Side-chain requirements for a minibinder against the repressor ArsR

The target is ArsR, a DNA-binding transcriptional repressor from Enterobacterales. The site is a largely helical surface near its N-terminus, joined by residues from the C-terminal end of the sequence shown. The binder is a 90-residue helical protein.

Target sequence: MNENEIFKALADPTRRAIFEKLAIGSMNASALREGMQISQSAMSQHLAVLRHAGLVCEERQGVSSITKSIPRVWR

Starting binder sequence: DNEEIIDAIIKLFEENLKDFDVDIEELKKALKKVAGGTYDDLIDIVIDYAEKILKKVKDPKKRKELSRALARLLFKIIMFLRKEREKEAQ

The binder's third and fourth helices initially cover a hydrophobic patch that includes target Ile6, Phe7, Leu10, Phe19 and Trp74. Around it, binder Asp40 and Asp44 form salt bridges with target Arg16, binder Arg68 with target Glu3, and binder Arg85 with target Glu20. Each variant is compared with the template, the best design up to that point, and all substitutions are in the binder. The structures and binding effects are computational estimates that experiments would have to confirm.

The first variant combines Ala50→Val, where alanine packs against target Phe7, with Phe75→Tyr, where phenylalanine meets target Phe19 and Trp74. Predicted binding is unchanged, and neither substitution is kept. Both new residues retain the old partners, suggesting that the extra methyl groups and hydroxyl are accommodated without adding much.

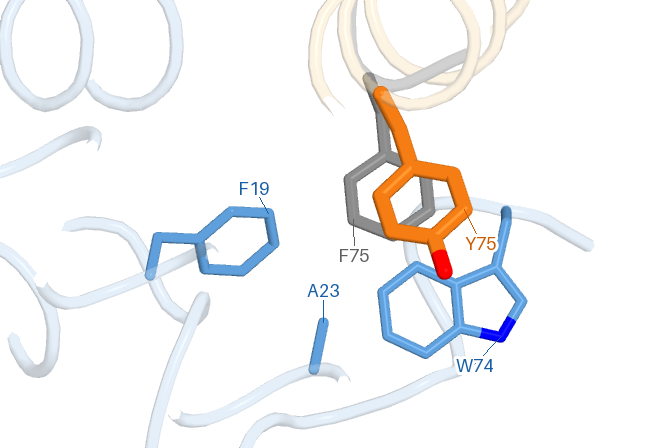
Phe75→Tyr beside target Phe19, Ala23 and Trp74, with the old side chain gray, the new one orange and target residues blue. Throughout, dashed lines are the polar contacts of just the one model drawn; only those that persist from model to model count as bonds in the text.

Ser67→Asn and Ile78→Trp alter two residues of the fourth helix, the serine touching target Glu3 and the isoleucine lying against target Leu10, Arg16 and Glu20. This variant underperforms in silico and yields no reliable bound arrangement. Tryptophan may be too bulky for the space, although its effect cannot be separated from that of the asparagine.

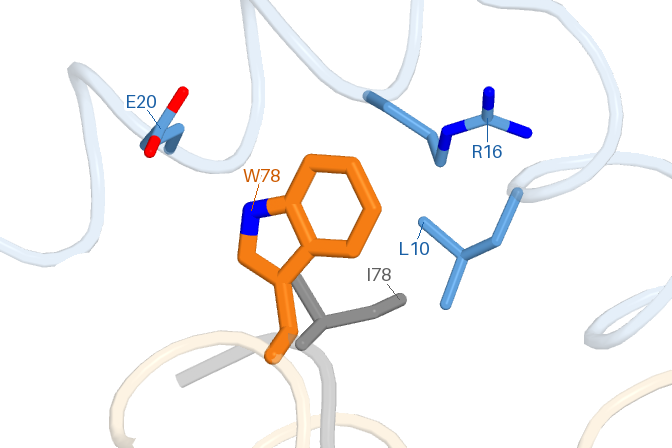
Ile78→Trp with target Leu10, Arg16 and Glu20.

Glu51→Met replaces a third-helix residue that only grazes target Phe7. Predicted binding is improved, and the variant becomes the template. Methionine packs against the phenyl ring, which a flexible, nonpolar chain probably suits better than a carboxylate that prefers to stay hydrated.

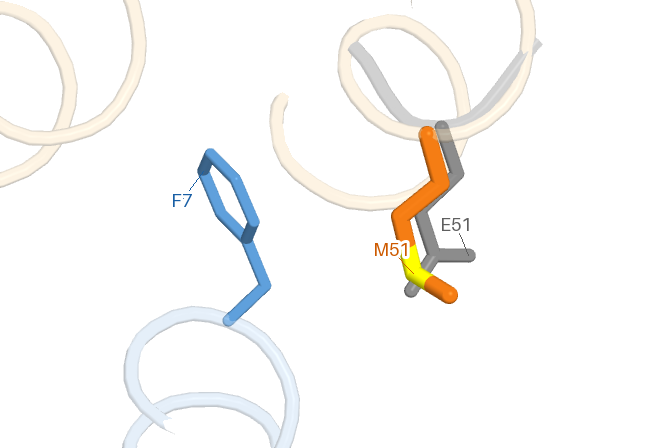
Glu51→Met next to target Phe7.

Asp48→Glu, at a position with no persistent target contact, is paired with Ser67→Tyr, where serine touches only target Glu3. The modelled interaction gets stronger, and both substitutions enter the template. Glu48 still has no steady partner, whereas Tyr67 spans target Glu3, Ile6 and Phe7. Binder Ile47 also gains target Leu10, Met51 gains target Asn4, and Arg63 packs on target Glu3 as Arg68 stops doing so. The tyrosine's broader coverage is the likelier cause, though this pair does not isolate it.

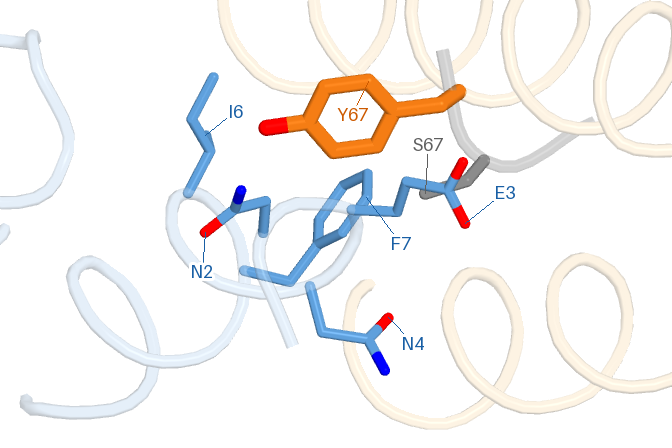
Ser67→Tyr among target Asn2, Glu3, Asn4, Ile6 and Phe7.

Arg63→Lys changes a residue that now packs on target Glu3 and forms a salt bridge with it. The variant performs on a par with the template in silico, so arginine stays. Lysine makes both contacts, as expected of another long, positively charged side chain.

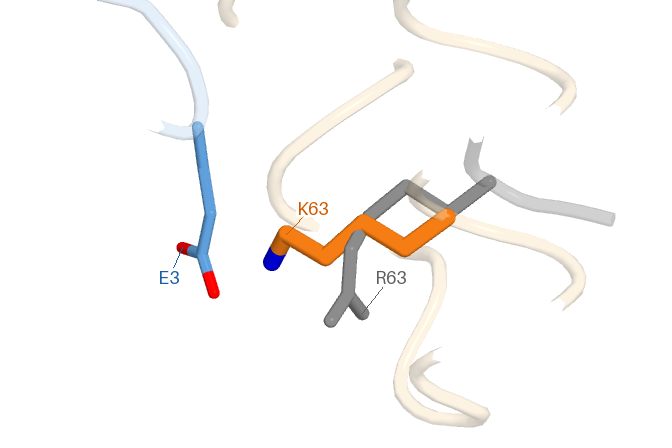
Arg63→Lys with target Glu3.

Ile24→Leu lies in a binder loop, where the isoleucine has no lasting contact with ArsR. Predicted binding stays the same, and the substitution is dropped. Leucine does not engage the target either, so this exchange of isomers probably has little bearing on the interface.

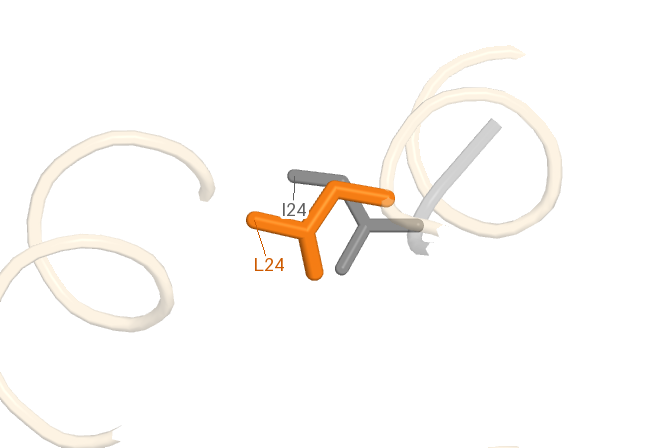
Ile24→Leu in the binder, with no target residue near enough to be drawn.

Leu70→Ile and Ile78→Leu affect residues that rest on target Phe7 and Glu20, respectively. The modelled interaction gets much weaker. Ile70 still meets Phe7, but Leu78 touches target Phe19 in place of Glu20, while binder Leu54 gains Phe7 and Met51 loses target Asn4. Since both substitutions preserve size and hydrophobicity, the position of the side-chain branch seems to matter at one or both sites.

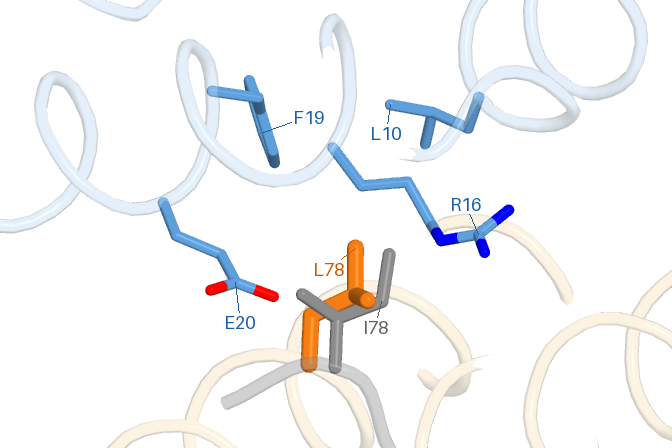
Ile78→Leu with target Leu10, Arg16, Phe19 and Glu20.

In the template, Ala71 sits against target Trp74, and Arg82 against target Glu20 and Ile24. The variant carrying Ala71→Leu and Arg82→Asn underperforms severely in silico, and its placement on ArsR is uncertain. Leucine could crowd a closely packed spot, but the shorter, uncharged residue at 82 may also contribute.

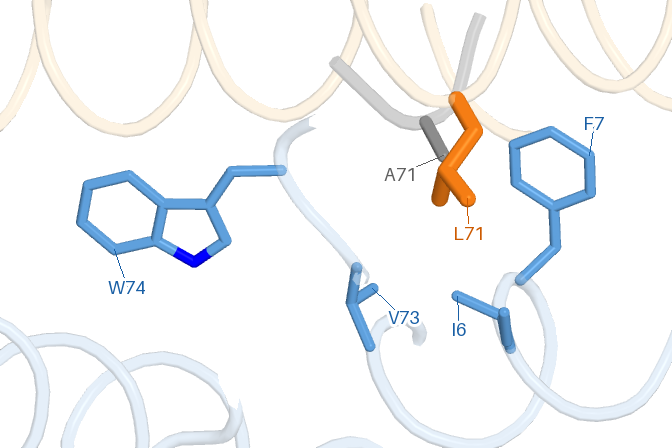
Ala71→Leu with target Ile6, Phe7, Val73 and Trp74.

Asp40→Glu lengthens an acidic residue that forms a salt bridge with target Arg16. Predicted binding is reduced. The glutamate only brushes target Pro13 and Arg16, and the bridge is gone. The charge is the same, so the extra methylene probably carries the carboxylate out of position.

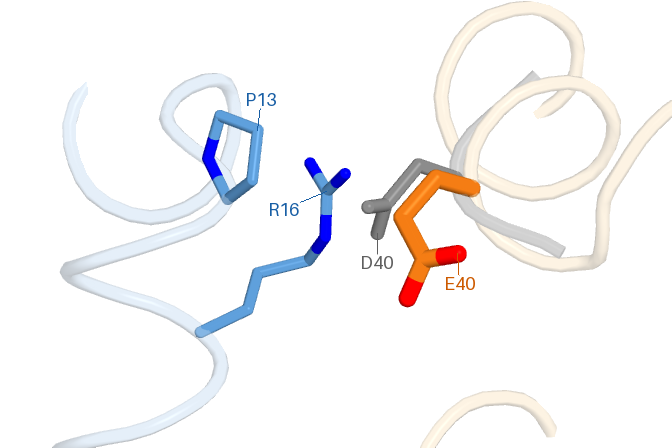
Asp40→Glu near target Pro13 and Arg16.

Arg82→Ser shortens the side chain lying along target Glu20 and Ile24. The modelled interaction holds steady, and the template is retained. Serine gives up Ile24 but touches and hydrogen-bonds to Glu20, while binder Ile78 gains target Arg16. Arginine thus appears dispensable, which casts more suspicion on Leu71 in the earlier pair without settling the matter.

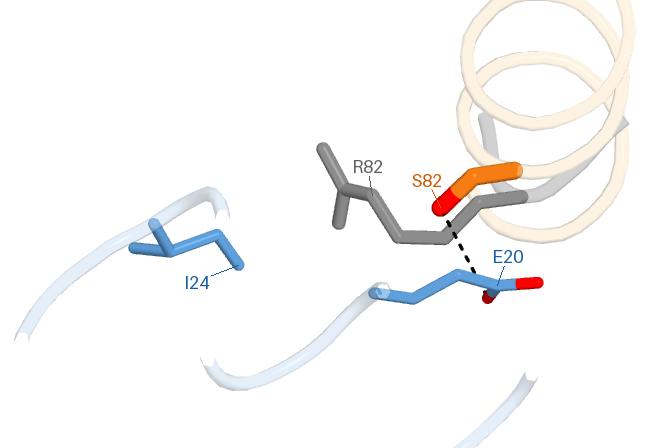
Arg82→Ser with target Glu20 and Ile24.

Tyr67→Phe removes the hydroxyl from the ring covering target Glu3, Ile6 and Phe7. The variant underperforms in silico. Phenylalanine keeps these partners, although binder Met51 loses target Asn4. The hydroxyl therefore seems useful, perhaps by positioning the ring near the target's polar N-terminus, but the contacts do not establish how.

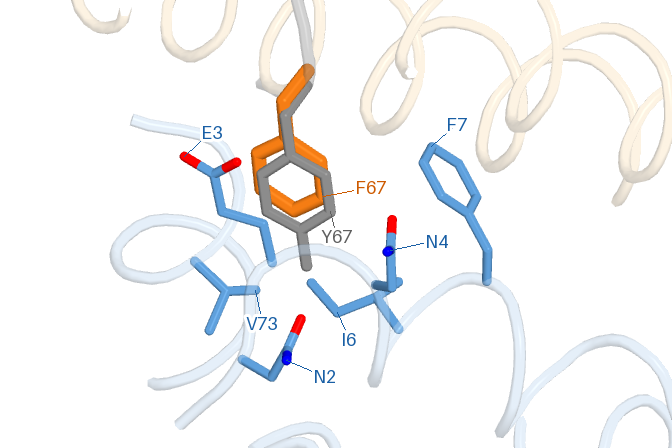
Tyr67→Phe with target Glu3, Asn4, Ile6 and Phe7.

Ala71→Thr adds a methyl and a hydroxyl to the small residue against target Trp74. Predicted binding is unchanged, and alanine remains. Threonine touches target Ile6 and Val73 instead, so the position apparently has room for modest growth, even if the larger leucine may exceed it.

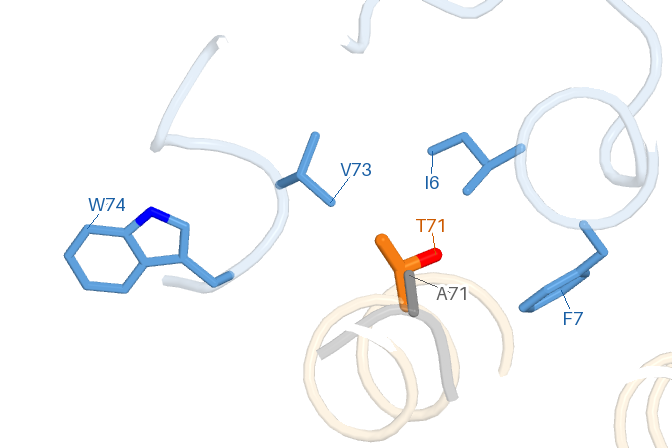
Ala71→Thr with target Ile6, Phe7, Val73 and Trp74.

Ile47→Val trims a residue in contact with target Phe7, Leu10 and Ala11, and the accompanying Leu70→Asn puts an amide in place of a leucine on Phe7. Predicted binding is sharply reduced. Val47 retains only Ala11, while Asn70 stays against Phe7. Binder Arg63 loses target Glu3, salt bridge included, and Met51 loses target Asn4, although Tyr67 picks up Asn4 and Ile78 reaches target Leu10 and Arg16. Poorer nonpolar coverage of Phe7 is a plausible cause, to which either substitution could contribute.

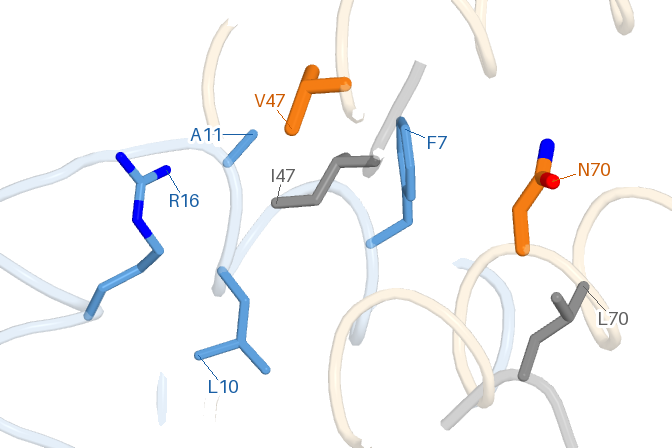
Ile47→Val and Leu70→Asn with target Phe7, Leu10, Ala11 and Arg16.

Met51→Phe introduces a ring where methionine touches target Asn4 and Phe7. The modelled interaction becomes far weaker. Phe51 keeps only Phe7, and binder Ile47 loses target Leu10, though Tyr67 gains a hydrogen bond to the backbone of target Glu3. Taken with the original glutamate, this suggests that position 51 needs a side chain that is slender and pliable as well as nonpolar.

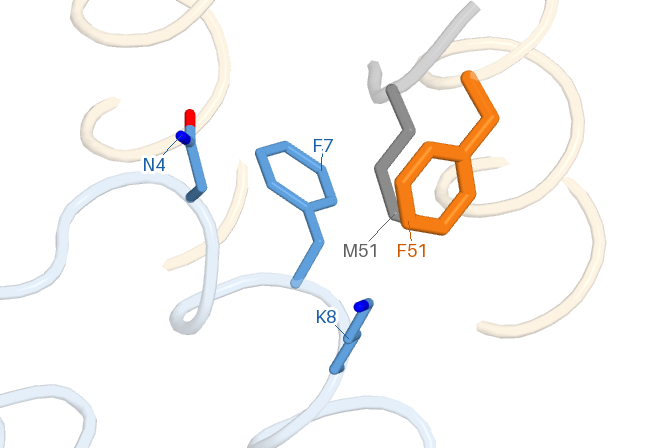
Met51→Phe with target Asn4, Phe7 and Lys8.

Arg63→Asn removes the charge from the residue that packs on and pairs with target Glu3. The variant matches the template in silico and is not adopted. Asparagine makes only glancing contact with Glu3, so the salt bridge seems to contribute little, perhaps because water competes for charges at the edge of the site.

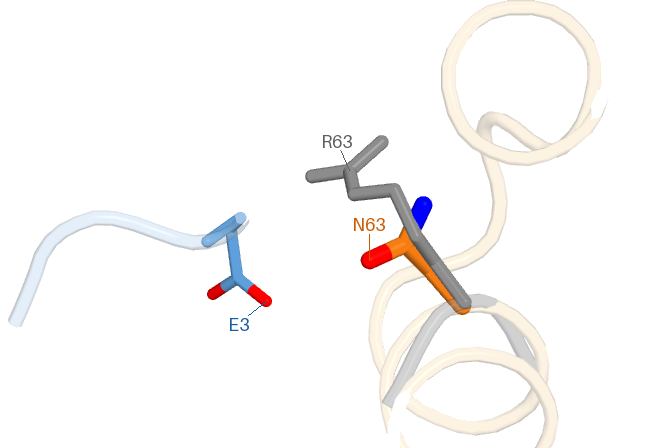
Arg63→Asn with target Glu3.

Arg82→Lys preserves the charge of the residue against target Glu20 and Ile24. Predicted binding does not move appreciably, and arginine is kept. Lysine touches Glu20 alone, and, as with serine, losing Ile24 has no evident cost.

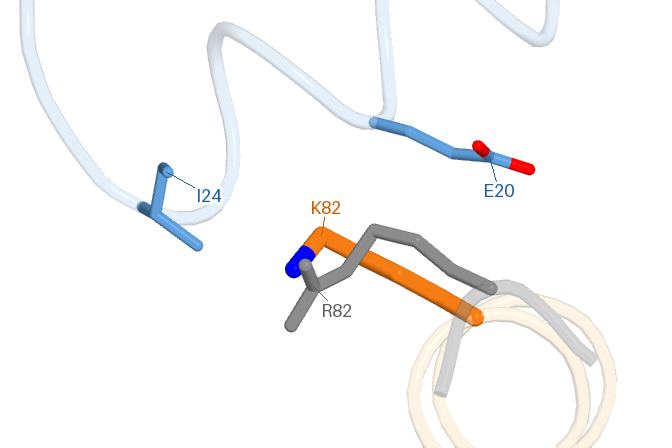
Arg82→Lys with target Glu20 and Ile24.

Ile43→Lys replaces a residue packed along target Arg16, while Tyr67→Ile replaces the ring over target Glu3, Ile6 and Phe7. The variant underperforms by a wide margin in silico, with no dependable model of the complex. Lysine might repel Arg16, and isoleucine lacks both the ring and the hydroxyl of tyrosine, so either could be responsible.

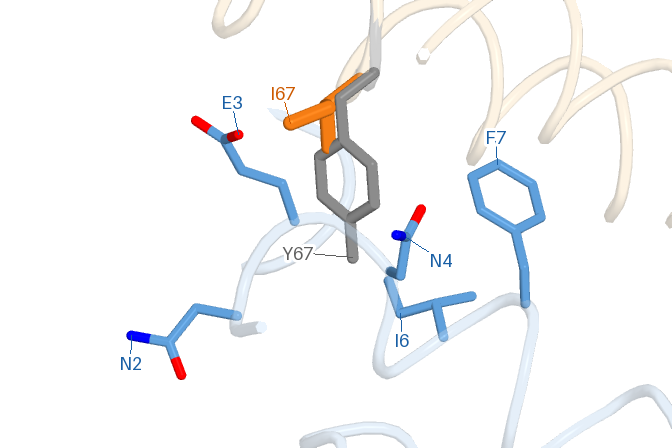
Tyr67→Ile, with the variant superimposed on the earlier design's pose, beside target Glu3, Ile6 and Phe7.

Leu70→Phe enlarges a side chain resting on target Phe7. The modelled interaction is about as strong as before, and leucine stays. Phe70 keeps the contact, and binder Leu54 also reaches Phe7. The position apparently tolerates an aromatic ring, whereas the β-branched isoleucine and polar asparagine remain doubtful, each having appeared only in a pair with much weaker predicted binding.

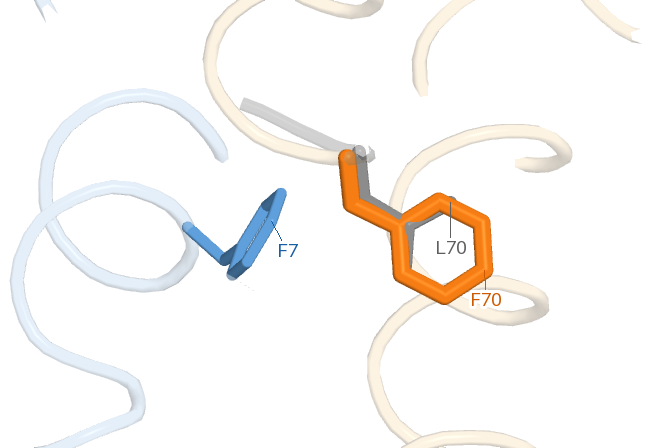
Leu70→Phe against target Phe7.

Phe75→Ile exchanges the ring that contacts target Phe19, Ile70 and Trp74 for a smaller aliphatic side chain. The variant outperforms the template in silico and replaces it. Ile75 keeps Phe19 and Trp74 and trades Ile70 for target Val73. Binder Ala71 gains target Ile6 and Ile78 gains target Leu10 and Arg16, while Ile47 loses target Phe7 and Leu10. The compact side chain may let the fourth helix settle more snugly than either phenylalanine or tyrosine allows.

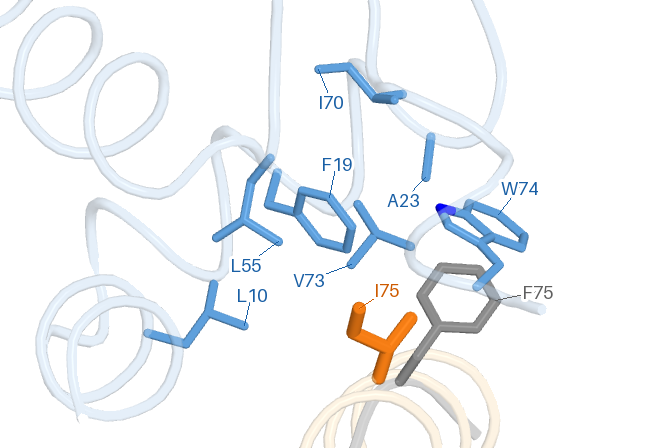
Phe75→Ile with target Leu10, Phe19, Ile70, Val73 and Trp74.

The best design overall thus carries Asp48→Glu, Glu51→Met, Ser67→Tyr and Phe75→Ile. Its predicted binding is far better than that of the starting design, and its interface is modelled with confidence. In this complex, Tyr67 also hydrogen-bonds to the backbone of target Ile6, a possible role for its hydroxyl, and binder Arg72 to the backbone of target Arg75.

Final binder sequence: DNEEIIDAIIKLFEENLKDFDVDIEELKKALKKVAGGTYDDLIDIVIEYAMKILKKVKDPKKRKELYRALARLLIKIIMFLRKEREKEAQ

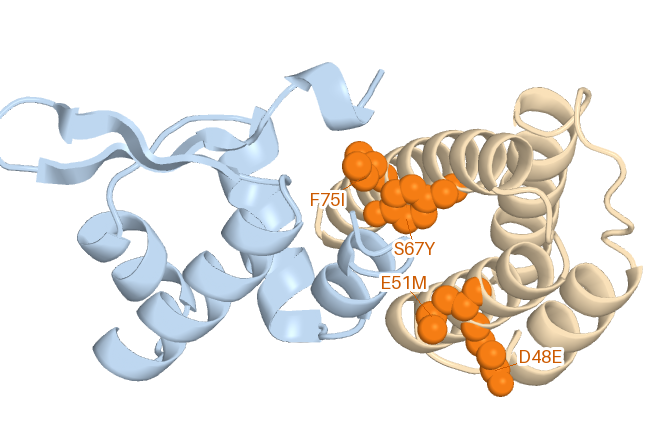
The whole final complex, with the target pale blue, the binder pale orange and side chains that differ from the start as orange spheres.

For this target, the predictions favor closely fitted hydrophobic packing. Around target Phe7 and its neighbors, they favor flexible methionine at binder position 51, tyrosine with its hydroxyl at 67, and leucine or phenylalanine at 70. Against target Phe19, Val73 and Trp74, they prefer isoleucine at 75 to an aromatic ring, with a small residue such as alanine or threonine nearby at 71. At target Arg16, the short aspartate at 40 is preferred. Binder Asp44, Leu74, Met79 and Arg85 also carry contacts but remain untested, and the case for keeping isoleucine at 43, 47 and 78 rests on paired substitutions. Positions 63 and 82 are more permissive, each accepting lysine or a small polar residue.

The same predictions argue against glutamate or phenylalanine at 51, phenylalanine at 67 and glutamate at 40. Less certainly, they discourage added bulk at 71 and 78, a positive charge at 43, and a polar or β-branched residue at 70. Conserving charge or hydrophobicity is no guarantee at this site, where predicted binding also depends on the length and shape of the side chain.